# Mutating a minibinder against a Prunus retrotransposon Copia-like N-terminal domain-containing protein

Target sequence: MGEKVESTTTVTNATTTIISESEANPNMKLCSVLLTGFNYIPWSRAVTLALGGKSKLEYINGKIPAPDDGDPKFEEWLSKDQLVMSWILNSMGPQVAKMFSYSDSSQNLWESLKEMYEQQDNAARIFELKREIAEA

Starting binder sequence: SIEELLKEVDEGLEELAEILPGIDEEMLEELRKLARENPMALMAVMLMFSDQISPEDQDIWDRFVDAMQEYKKARSQ

Structure prediction before any mutation:
């Protein structure tokens, strides 16, 4: 019942099937190093390159905004956006990922990350000052 | 309410201060002030401690982050 149309290529080889499954895998990581409190710059560069190589960069740079709720393409867009968002979250350490789990879109997630880590320079100076006082 | 969410944030900070050796009473009070003044900056400071959270303490971290996210969202409304 029903699977033969998409499965005509299953006769070819398992490699094609595996590649298709891997590209849609919501558990995929985009970077071998997980995002921590201190490695945003190299992490973000690696993730940006990985998304570019998958032709998904437009989900984080604002070039493919969400369609209107009534648009018939909304569900297709959402499926792809949620896949990209899952890849980004899976590339984070679990404590960091928890901080960004409320994001509504890949673009919102990406902008929130950038904003958070830009604030971190100020936070690092505050933390270092407090540590110097405590050690004195 | 915003007041209830802030109380949850304050309680989460107290719990984290008990398990994180870098947070003494003076630092805890500064973090409480920061929650009121700039929730995003508080999240950025607490992110610096995230690597020190052991698996046994993950639920304390998760509760704090949940409270912070709800508080921040309520503040921006």

All structures and outcomes here were computed rather than measured, so experiments might show different effects on binding.

## Trial 1: leucine 47 to asparagine, glutamine 58 to glutamate, tryptophan 61 to asparagine, aspartate 62 to glutamine

These mutations were predicted to worsen binding greatly relative to the parent, here the starting binder. Leu47, in the binder's third helix, had rested against target Val96, Met99 and Tyr117. In its fourth helix, Gln58 had hydrogen-bonded to target Gln95, Trp61 had bonded to that residue's backbone and covered target Met99, and Asp62 had touched target Lys98.

The variant could not be placed reliably on the target. Replacing leucine and tryptophan with small polar side chains probably removed much hydrophobic burial, though no mutation was isolated. The parent was kept.

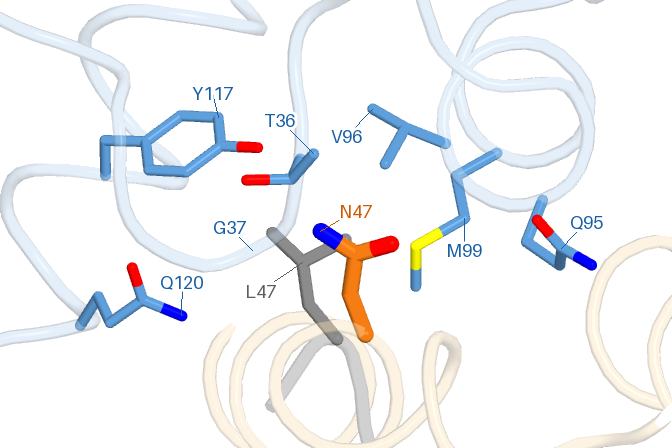
Leucine 47 to asparagine, laid onto the parent's pose near target Val96, Met99 and Tyr117, with the old side chain gray, the new one orange and target residues blue. In every panel, a dashed line is a polar contact in that particular model; the discussion ignores those that don't recur across predictions.

## Trial 2: methionine 43 to leucine, methionine 48 to phenylalanine, isoleucine 53 to histidine, aspartate 66 to tyrosine

The computed binding call for this set was a large loss. In the binder's third helix, Met43 had lain against target Met99 and Met116, and Met48 against target Phe38, Gln120 and Ala124. The binder's loop residue Ile53 had held target Gln95 through packing and a backbone hydrogen bond, while its Asp66 had formed a salt bridge with target Lys98.

No dependable complex emerged. Tyrosine could not supply the lost charge, and the less flexible replacements for methionine may have fitted poorly. The parent stayed.

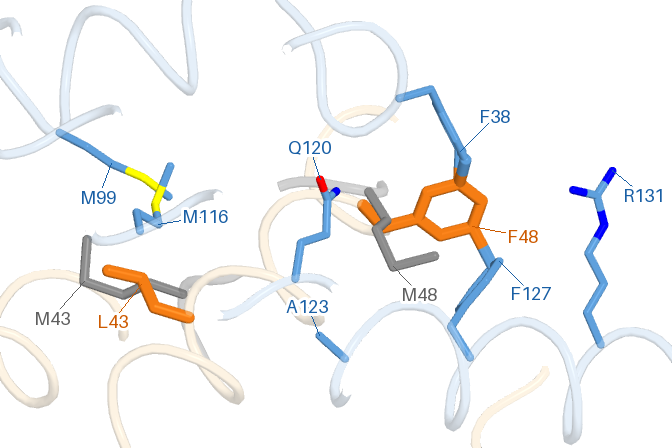
Methionine 48 to phenylalanine and methionine 43 to leucine, with target Phe38, Met99, Met116 and Gln120.

## Trial 3: tryptophan 61 to phenylalanine, glutamine 69 to phenylalanine

This pair came out behind the parent in predicted binding. Binder Phe61 still touched target Gln95 but no longer reached Met99, and without tryptophan's ring NH it lost the hydrogen bond to the target backbone. Farther along the helix, binder Gln69 had bonded to the backbone of target Met99 and touched Tyr102. Phe69 gave up that bond and leaned on target Lys98, Met99 and Tyr102.

Binder Leu47 also slipped away from target Met99 and Tyr117, while binder Ala44 gained a backbone hydrogen bond to target Gln120. The poorer fit around target Met99 was a plausible cause, and the pair was dropped.

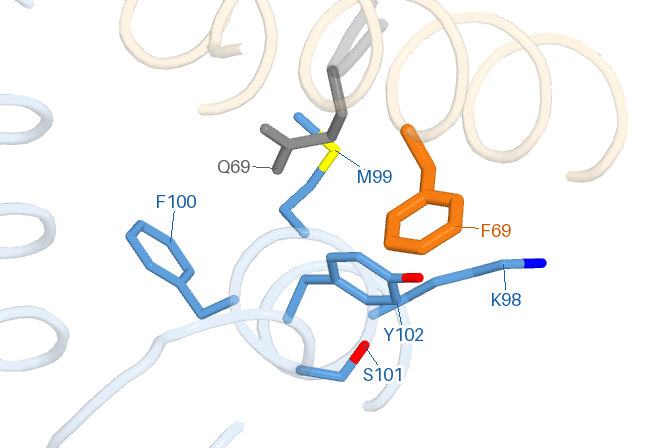
Glutamine 69 to phenylalanine, with target Lys98, Met99 and Tyr102.

## Trial 4: serine 50 to alanine, aspartate 51 to glutamate

These two mutations were predicted to improve binding. Both sat late in the binder's third helix, where the original residues only grazed the target. Ala50 remained marginal beside target Gln95 and Val96, but the longer Glu51 reached the target's loop, touching Thr36 and hydrogen-bonding to it. Binder Ala44 again bonded to target Gln120.

The added reach may have helped, as may the greater helix propensity of both new residues. The variant became the parent.

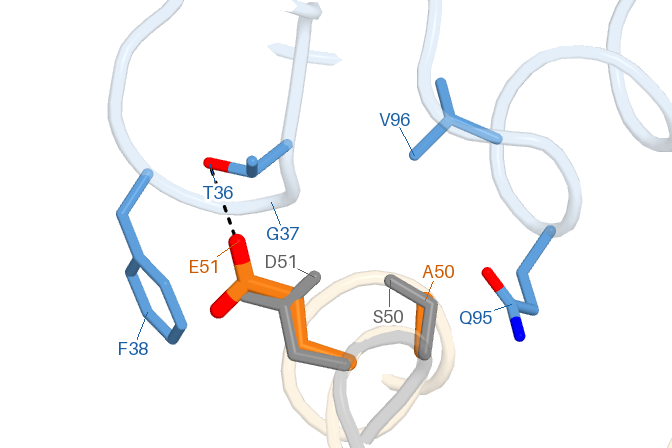
Aspartate 51 to glutamate and serine 50 to alanine, with target Thr36, Gln95 and Val96.

## Trial 5: glutamate 51 to glutamine, glutamine 69 to tryptophan

The computed call for this pair was essentially no change in binding. Binder Gln51 stayed against target Thr36 but lost the hydrogen bond. Binder Trp69, a hydrogen-bond donor like glutamine, preserved both the bond to the target's Met99 backbone and the contact with Tyr102. Unless the mutations offset each other, the bond to Thr36 mattered little. The parent was retained.

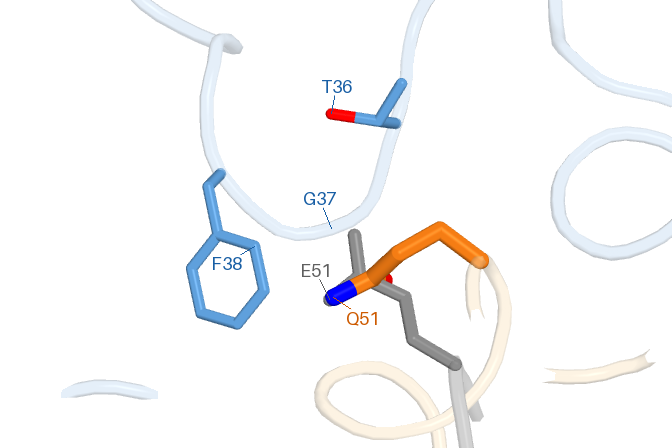
Glutamate 51 to glutamine, with target Thr36, Gly37 and Phe38.

## Trial 6: leucine 34 to isoleucine, methionine 40 to glutamine, alanine 44 to leucine, glutamate 51 to arginine

In the prediction, this variant finished far behind the parent. Binder position 34, in the second helix, only brushed target Phe127 with either residue. Binder Met40 had lain against target Met116 and Gln119, whereas Gln40 scarcely reached Met116. Binder Arg51 touched target Thr36 without the hydrogen bond.

Binder Ala44 had sat close to target Met116, Gln119 and Gln120. Leu44 reached target Ala124 but lost Gln119 and the backbone bond to Gln120, and binder Met48 lost its hold on target Gln120 and Ala124. The larger leucine may have crowded this closely packed region. None of the mutations was kept.

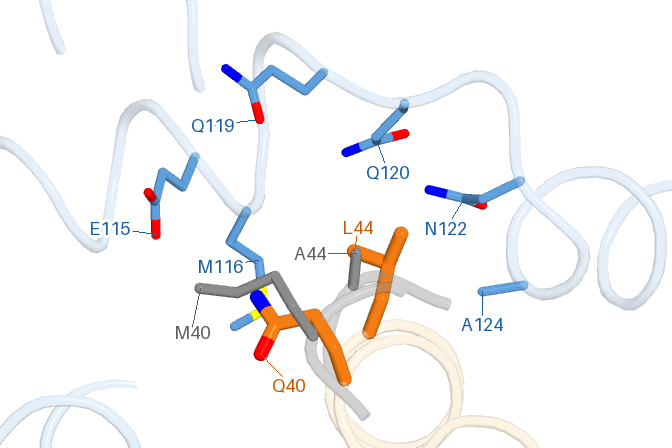
Alanine 44 to leucine and methionine 40 to glutamine, with target Met116, Gln119, Gln120 and Ala124.

## Trial 7: glutamate 26 to tryptophan, phenylalanine 49 to tyrosine, alanine 50 to glutamine, tryptophan 61 to asparagine

This combination was predicted to weaken binding severely, and it gave no trustworthy pose. Binder Glu26 and Phe49 had made no lasting contact in this parent, and Ala50 had only skimmed target Gln95 and Val96. Binder Trp61 had supplied both packing and a hydrogen bond, so its removal was the likeliest cause, echoing trial 1. A bulkier residue 50 could also have interfered. The parent stood.

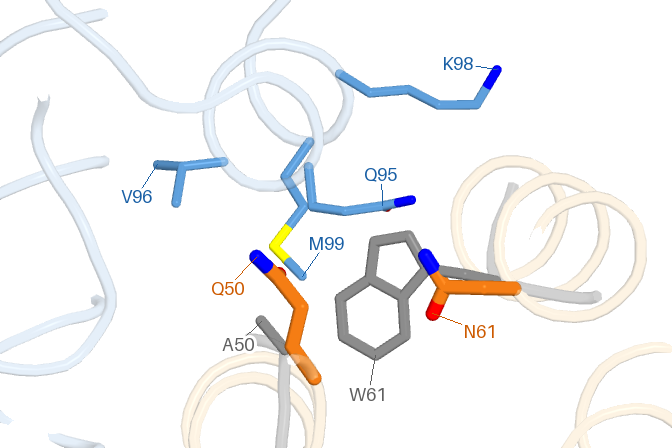
Tryptophan 61 to asparagine and alanine 50 to glutamine, with target Gln95, Val96 and Met99.

## Trial 8: leucine 47 to phenylalanine, methionine 48 to arginine

The predicted binding call here was roughly no change. Binder Phe47 kept target Val96, Met99 and Met116, left Tyr117, and spread onto the target's Leu35, Thr36 and Gly37. Binder Arg48 kept target Phe38, exchanged Ala124 for Phe127, and hydrogen-bonded to Gln120. Its long aliphatic stem could plausibly stand in for methionine.

Meanwhile, binder Glu51 lost its bond to target Thr36, and binder Ala44 left target Met116. Gains and losses apparently balanced, and the parent was unchanged.

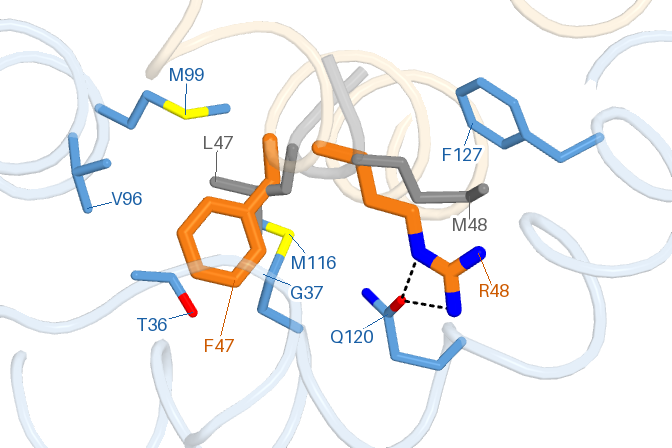
Leucine 47 to phenylalanine and methionine 48 to arginine, with target Val96, Met99, Gln120 and Phe127.

## Trial 9: methionine 27 to leucine

Methionine 27 to leucine came out about level with the parent in computed binding. From the binder's second helix, methionine had touched target Phe127 and Lys130. The shorter leucine reached only Phe127, suggesting that the lysine contact contributed little. Methionine was retained.

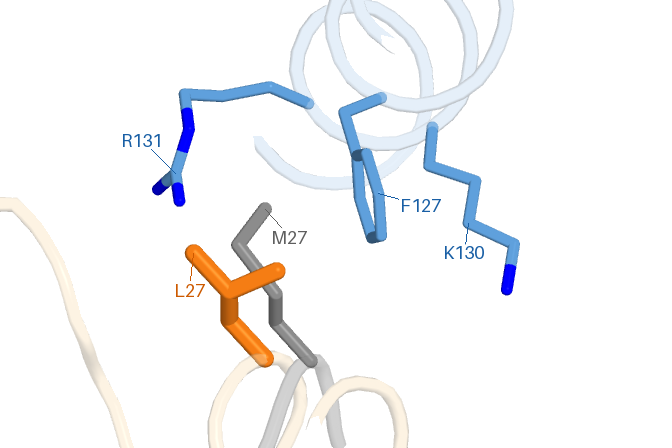
Methionine 27 to leucine, with target Phe127 and Lys130.

## Trial 10: glutamate 26 to methionine, methionine 40 to glutamate, phenylalanine 49 to methionine, alanine 50 to arginine

These mutations were expected to impair binding greatly, and the complex could not be modelled with confidence. Binder positions 26 and 49 had lacked stable contacts, which directed suspicion to the other two. Binder Glu40 replaced methionine's packing on target Met116 and Gln119 with a negative charge, possibly repelled by target Glu115. Binder Arg50 may have been too large beside target Gln95 and Val96. The set was discarded.

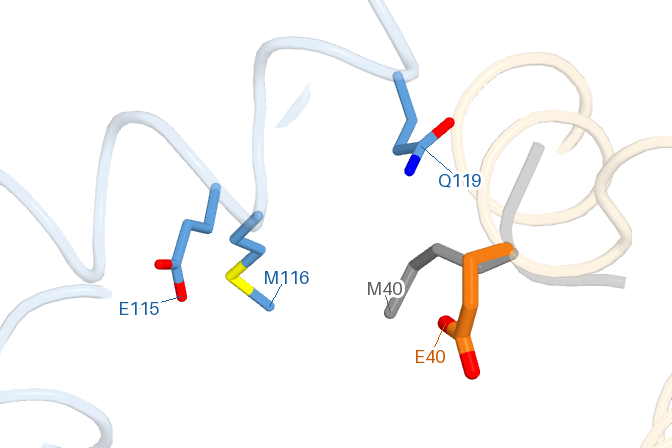
Methionine 40 to glutamate, with target Glu115, Met116 and Gln119.

## Trial 11: methionine 43 to lysine

The computed call for methionine 43 to lysine was no appreciable change in binding. Binder Lys43 kept the packing against target Met99 and Met116 and added a hydrogen bond to the Met99 backbone, while binder Gln69 lost its own bond there. Lysine's carbon chain seemed an adequate substitute for methionine, with one polar contact traded for another. The parent kept Met43.

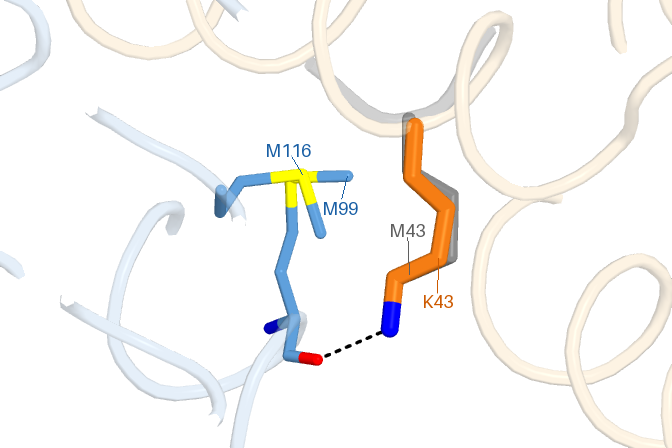
Methionine 43 to lysine, with target Met99 and Met116.

## Trial 12: glutamine 69 to histidine

Glutamine 69 to histidine came out ahead of the parent in predicted binding. Binder His69 stayed against target Tyr102 but dropped the hydrogen bond to the Met99 backbone, and binder Ala44 lost contact with target Met116. The contacts did not explain the gain, although they showed that the bond was dispensable. This variant became the parent.

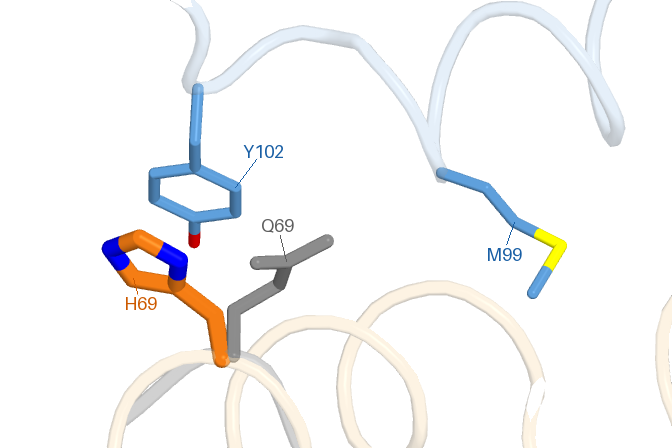
Glutamine 69 to histidine, with target Met99 and Tyr102.

## Trial 13: valine 65 to glutamate

Valine 65 to glutamate was predicted to worsen binding sharply. Val65, one helical turn from Trp61 in the binder, had nestled against target Lys98 and Met99, and this mutation alone left no credible pose. Although a target lysine was nearby, the site apparently needed a nonpolar surface, probably because burying a carboxylate against methionine was costly. Valine stayed.

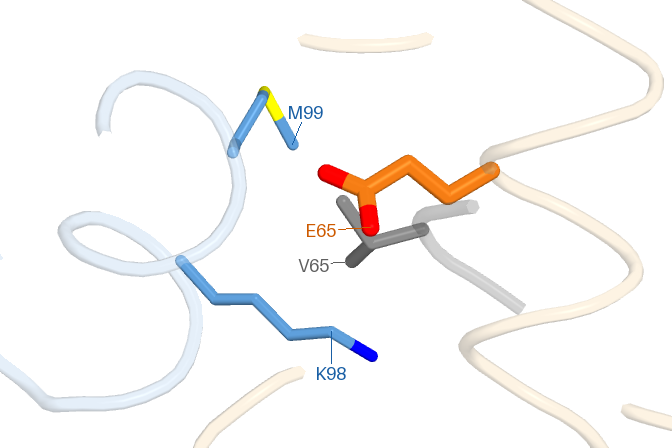
Valine 65 to glutamate, with target Lys98 and Met99.

## Trial 14: alanine 41 to glutamate, leucine 47 to lysine, methionine 48 to isoleucine, isoleucine 53 to methionine

The modelled binding call for this group was a large loss. The binder adopted a different pose, in which its Lys47 no longer held target Val96, Met99 and Tyr117, and its Met53 made none of isoleucine's contacts with target Gln95. Binder Ile48 touched target Pro42 in place of Phe38, Gln120 and Ala124. Binder Glu41 formed a salt bridge with target Arg45, whereas alanine had been at the fringe of target Gln119 and Ala123.

A charge at the hydrophobic position 47 may have displaced the binder, though the effects could not be separated. The parent was kept.

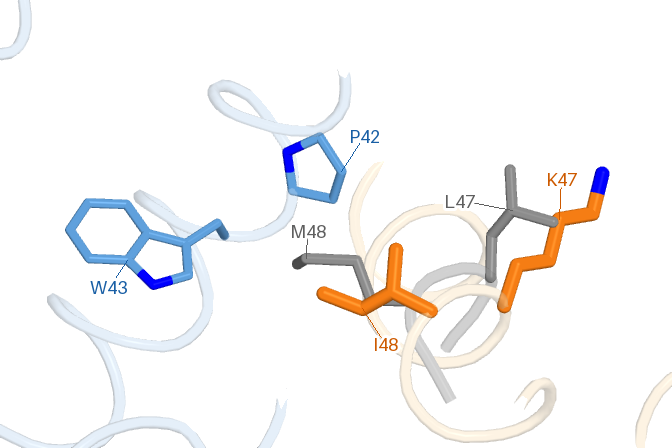
Methionine 48 to isoleucine and leucine 47 to lysine, with the old binder laid onto the new pose near target Pro42 and Trp43.

## Trial 15: methionine 40 to lysine, alanine 41 to methionine, phenylalanine 49 to tyrosine, tyrosine 71 to arginine

This variant finished ahead of the parent in predicted binding. Binder Met41 extended onto target Asn122 and Ala123, where alanine had hardly reached. Binder Lys40 gave up methionine's packing and only skirted target Glu115, Met116 and Gln119, though its charge may have suited the glutamate. Binder positions 49 and 71 made no persistent contact before or after, and binder Leu47 gained target Gly37.

The new packing at position 41 was a plausible contributor but was not tested alone. All four mutations passed into the new parent.

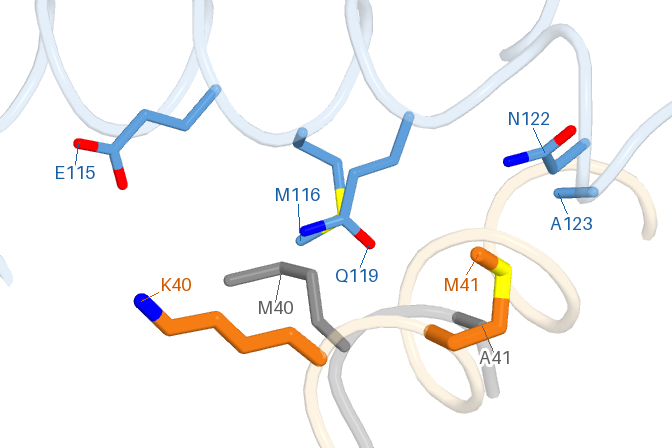
Alanine 41 to methionine and methionine 40 to lysine, with target Glu115, Gln119, Asn122 and Ala123.

## Trial 16: glutamate 26 to glycine

Glutamate 26 to glycine was predicted to leave binding about the same. In this parent, Glu26 of the binder's second helix formed a salt bridge with target Lys130. Glycine removed it, while binder Glu51 picked up contact with target Phe38. The salt bridge appeared to be worth little, perhaps because water competed for it. Glutamate was retained.

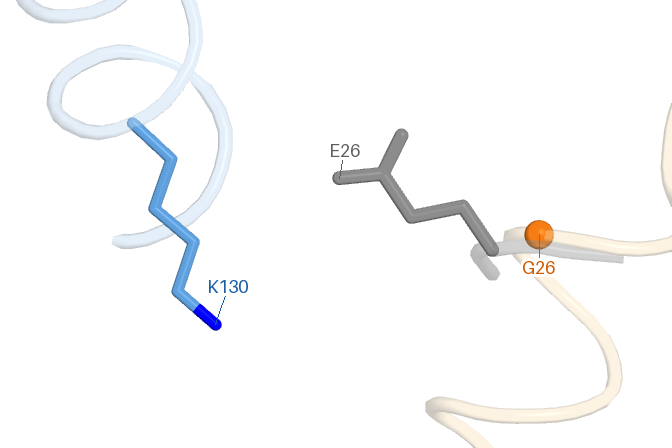
Glutamate 26 to glycine, with target Lys130.

## The best design overall

The variant from trial 15 was the best, with a confidently modelled interface and predicted binding far better than the starting binder's. It carried Lys40, Met41, Tyr49, Ala50, Glu51, His69 and Arg71.

Final binder sequence: SIEELLKEVDEGLEELAEILPGIDEEMLEELRKLARENPKMLMAVMLMYAEQISPEDQDIWDRFVDAMHERKKARSQ

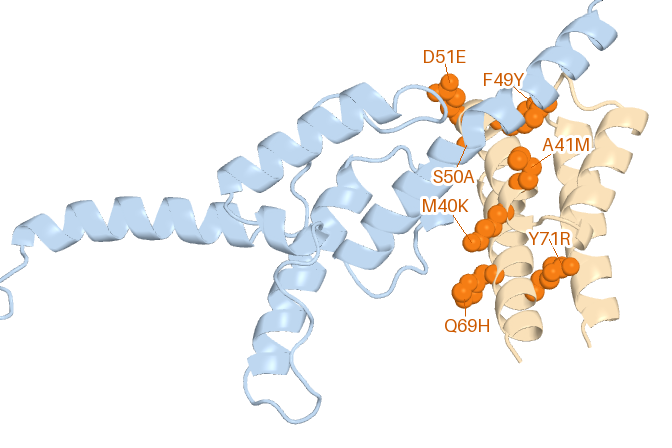
The whole final complex, with the target pale blue, the binder pale orange and side chains that differ from the start as orange spheres.

## What the predictions favored for this target

The predictions favored hydrophobic coverage of the target's Gln95 to Met99 stretch by binder positions 47, 61 and 65. Position 47 suited leucine, or phenylalanine in one paired change. Position 61 suited tryptophan, with its broad ring and hydrogen-bond donor, and position 65 a compact nonpolar residue. Binder Ile53 and Gln58 held target Gln95, and binder Asp66 paired with target Lys98, although none was tested alone.

Along the third helix, the better designs had long, flexible side chains at binder positions 41, 43 and 48, facing target Met99, Met116 and Asn122 to Ala124, and alanine at 44 and 50. At the edges, they had glutamate at binder position 51 reaching target Thr36, and histidine at 69 against target Tyr102. Binder positions 26 and 27 tolerated the substitutions tested singly.

The clearest thing to avoid was glutamate at binder position 65. On the weaker evidence of combined mutations, the predictions also disfavored polar or charged residues at 47, smaller residues at 61, added bulk at 44 or 50, and a negative charge at 40.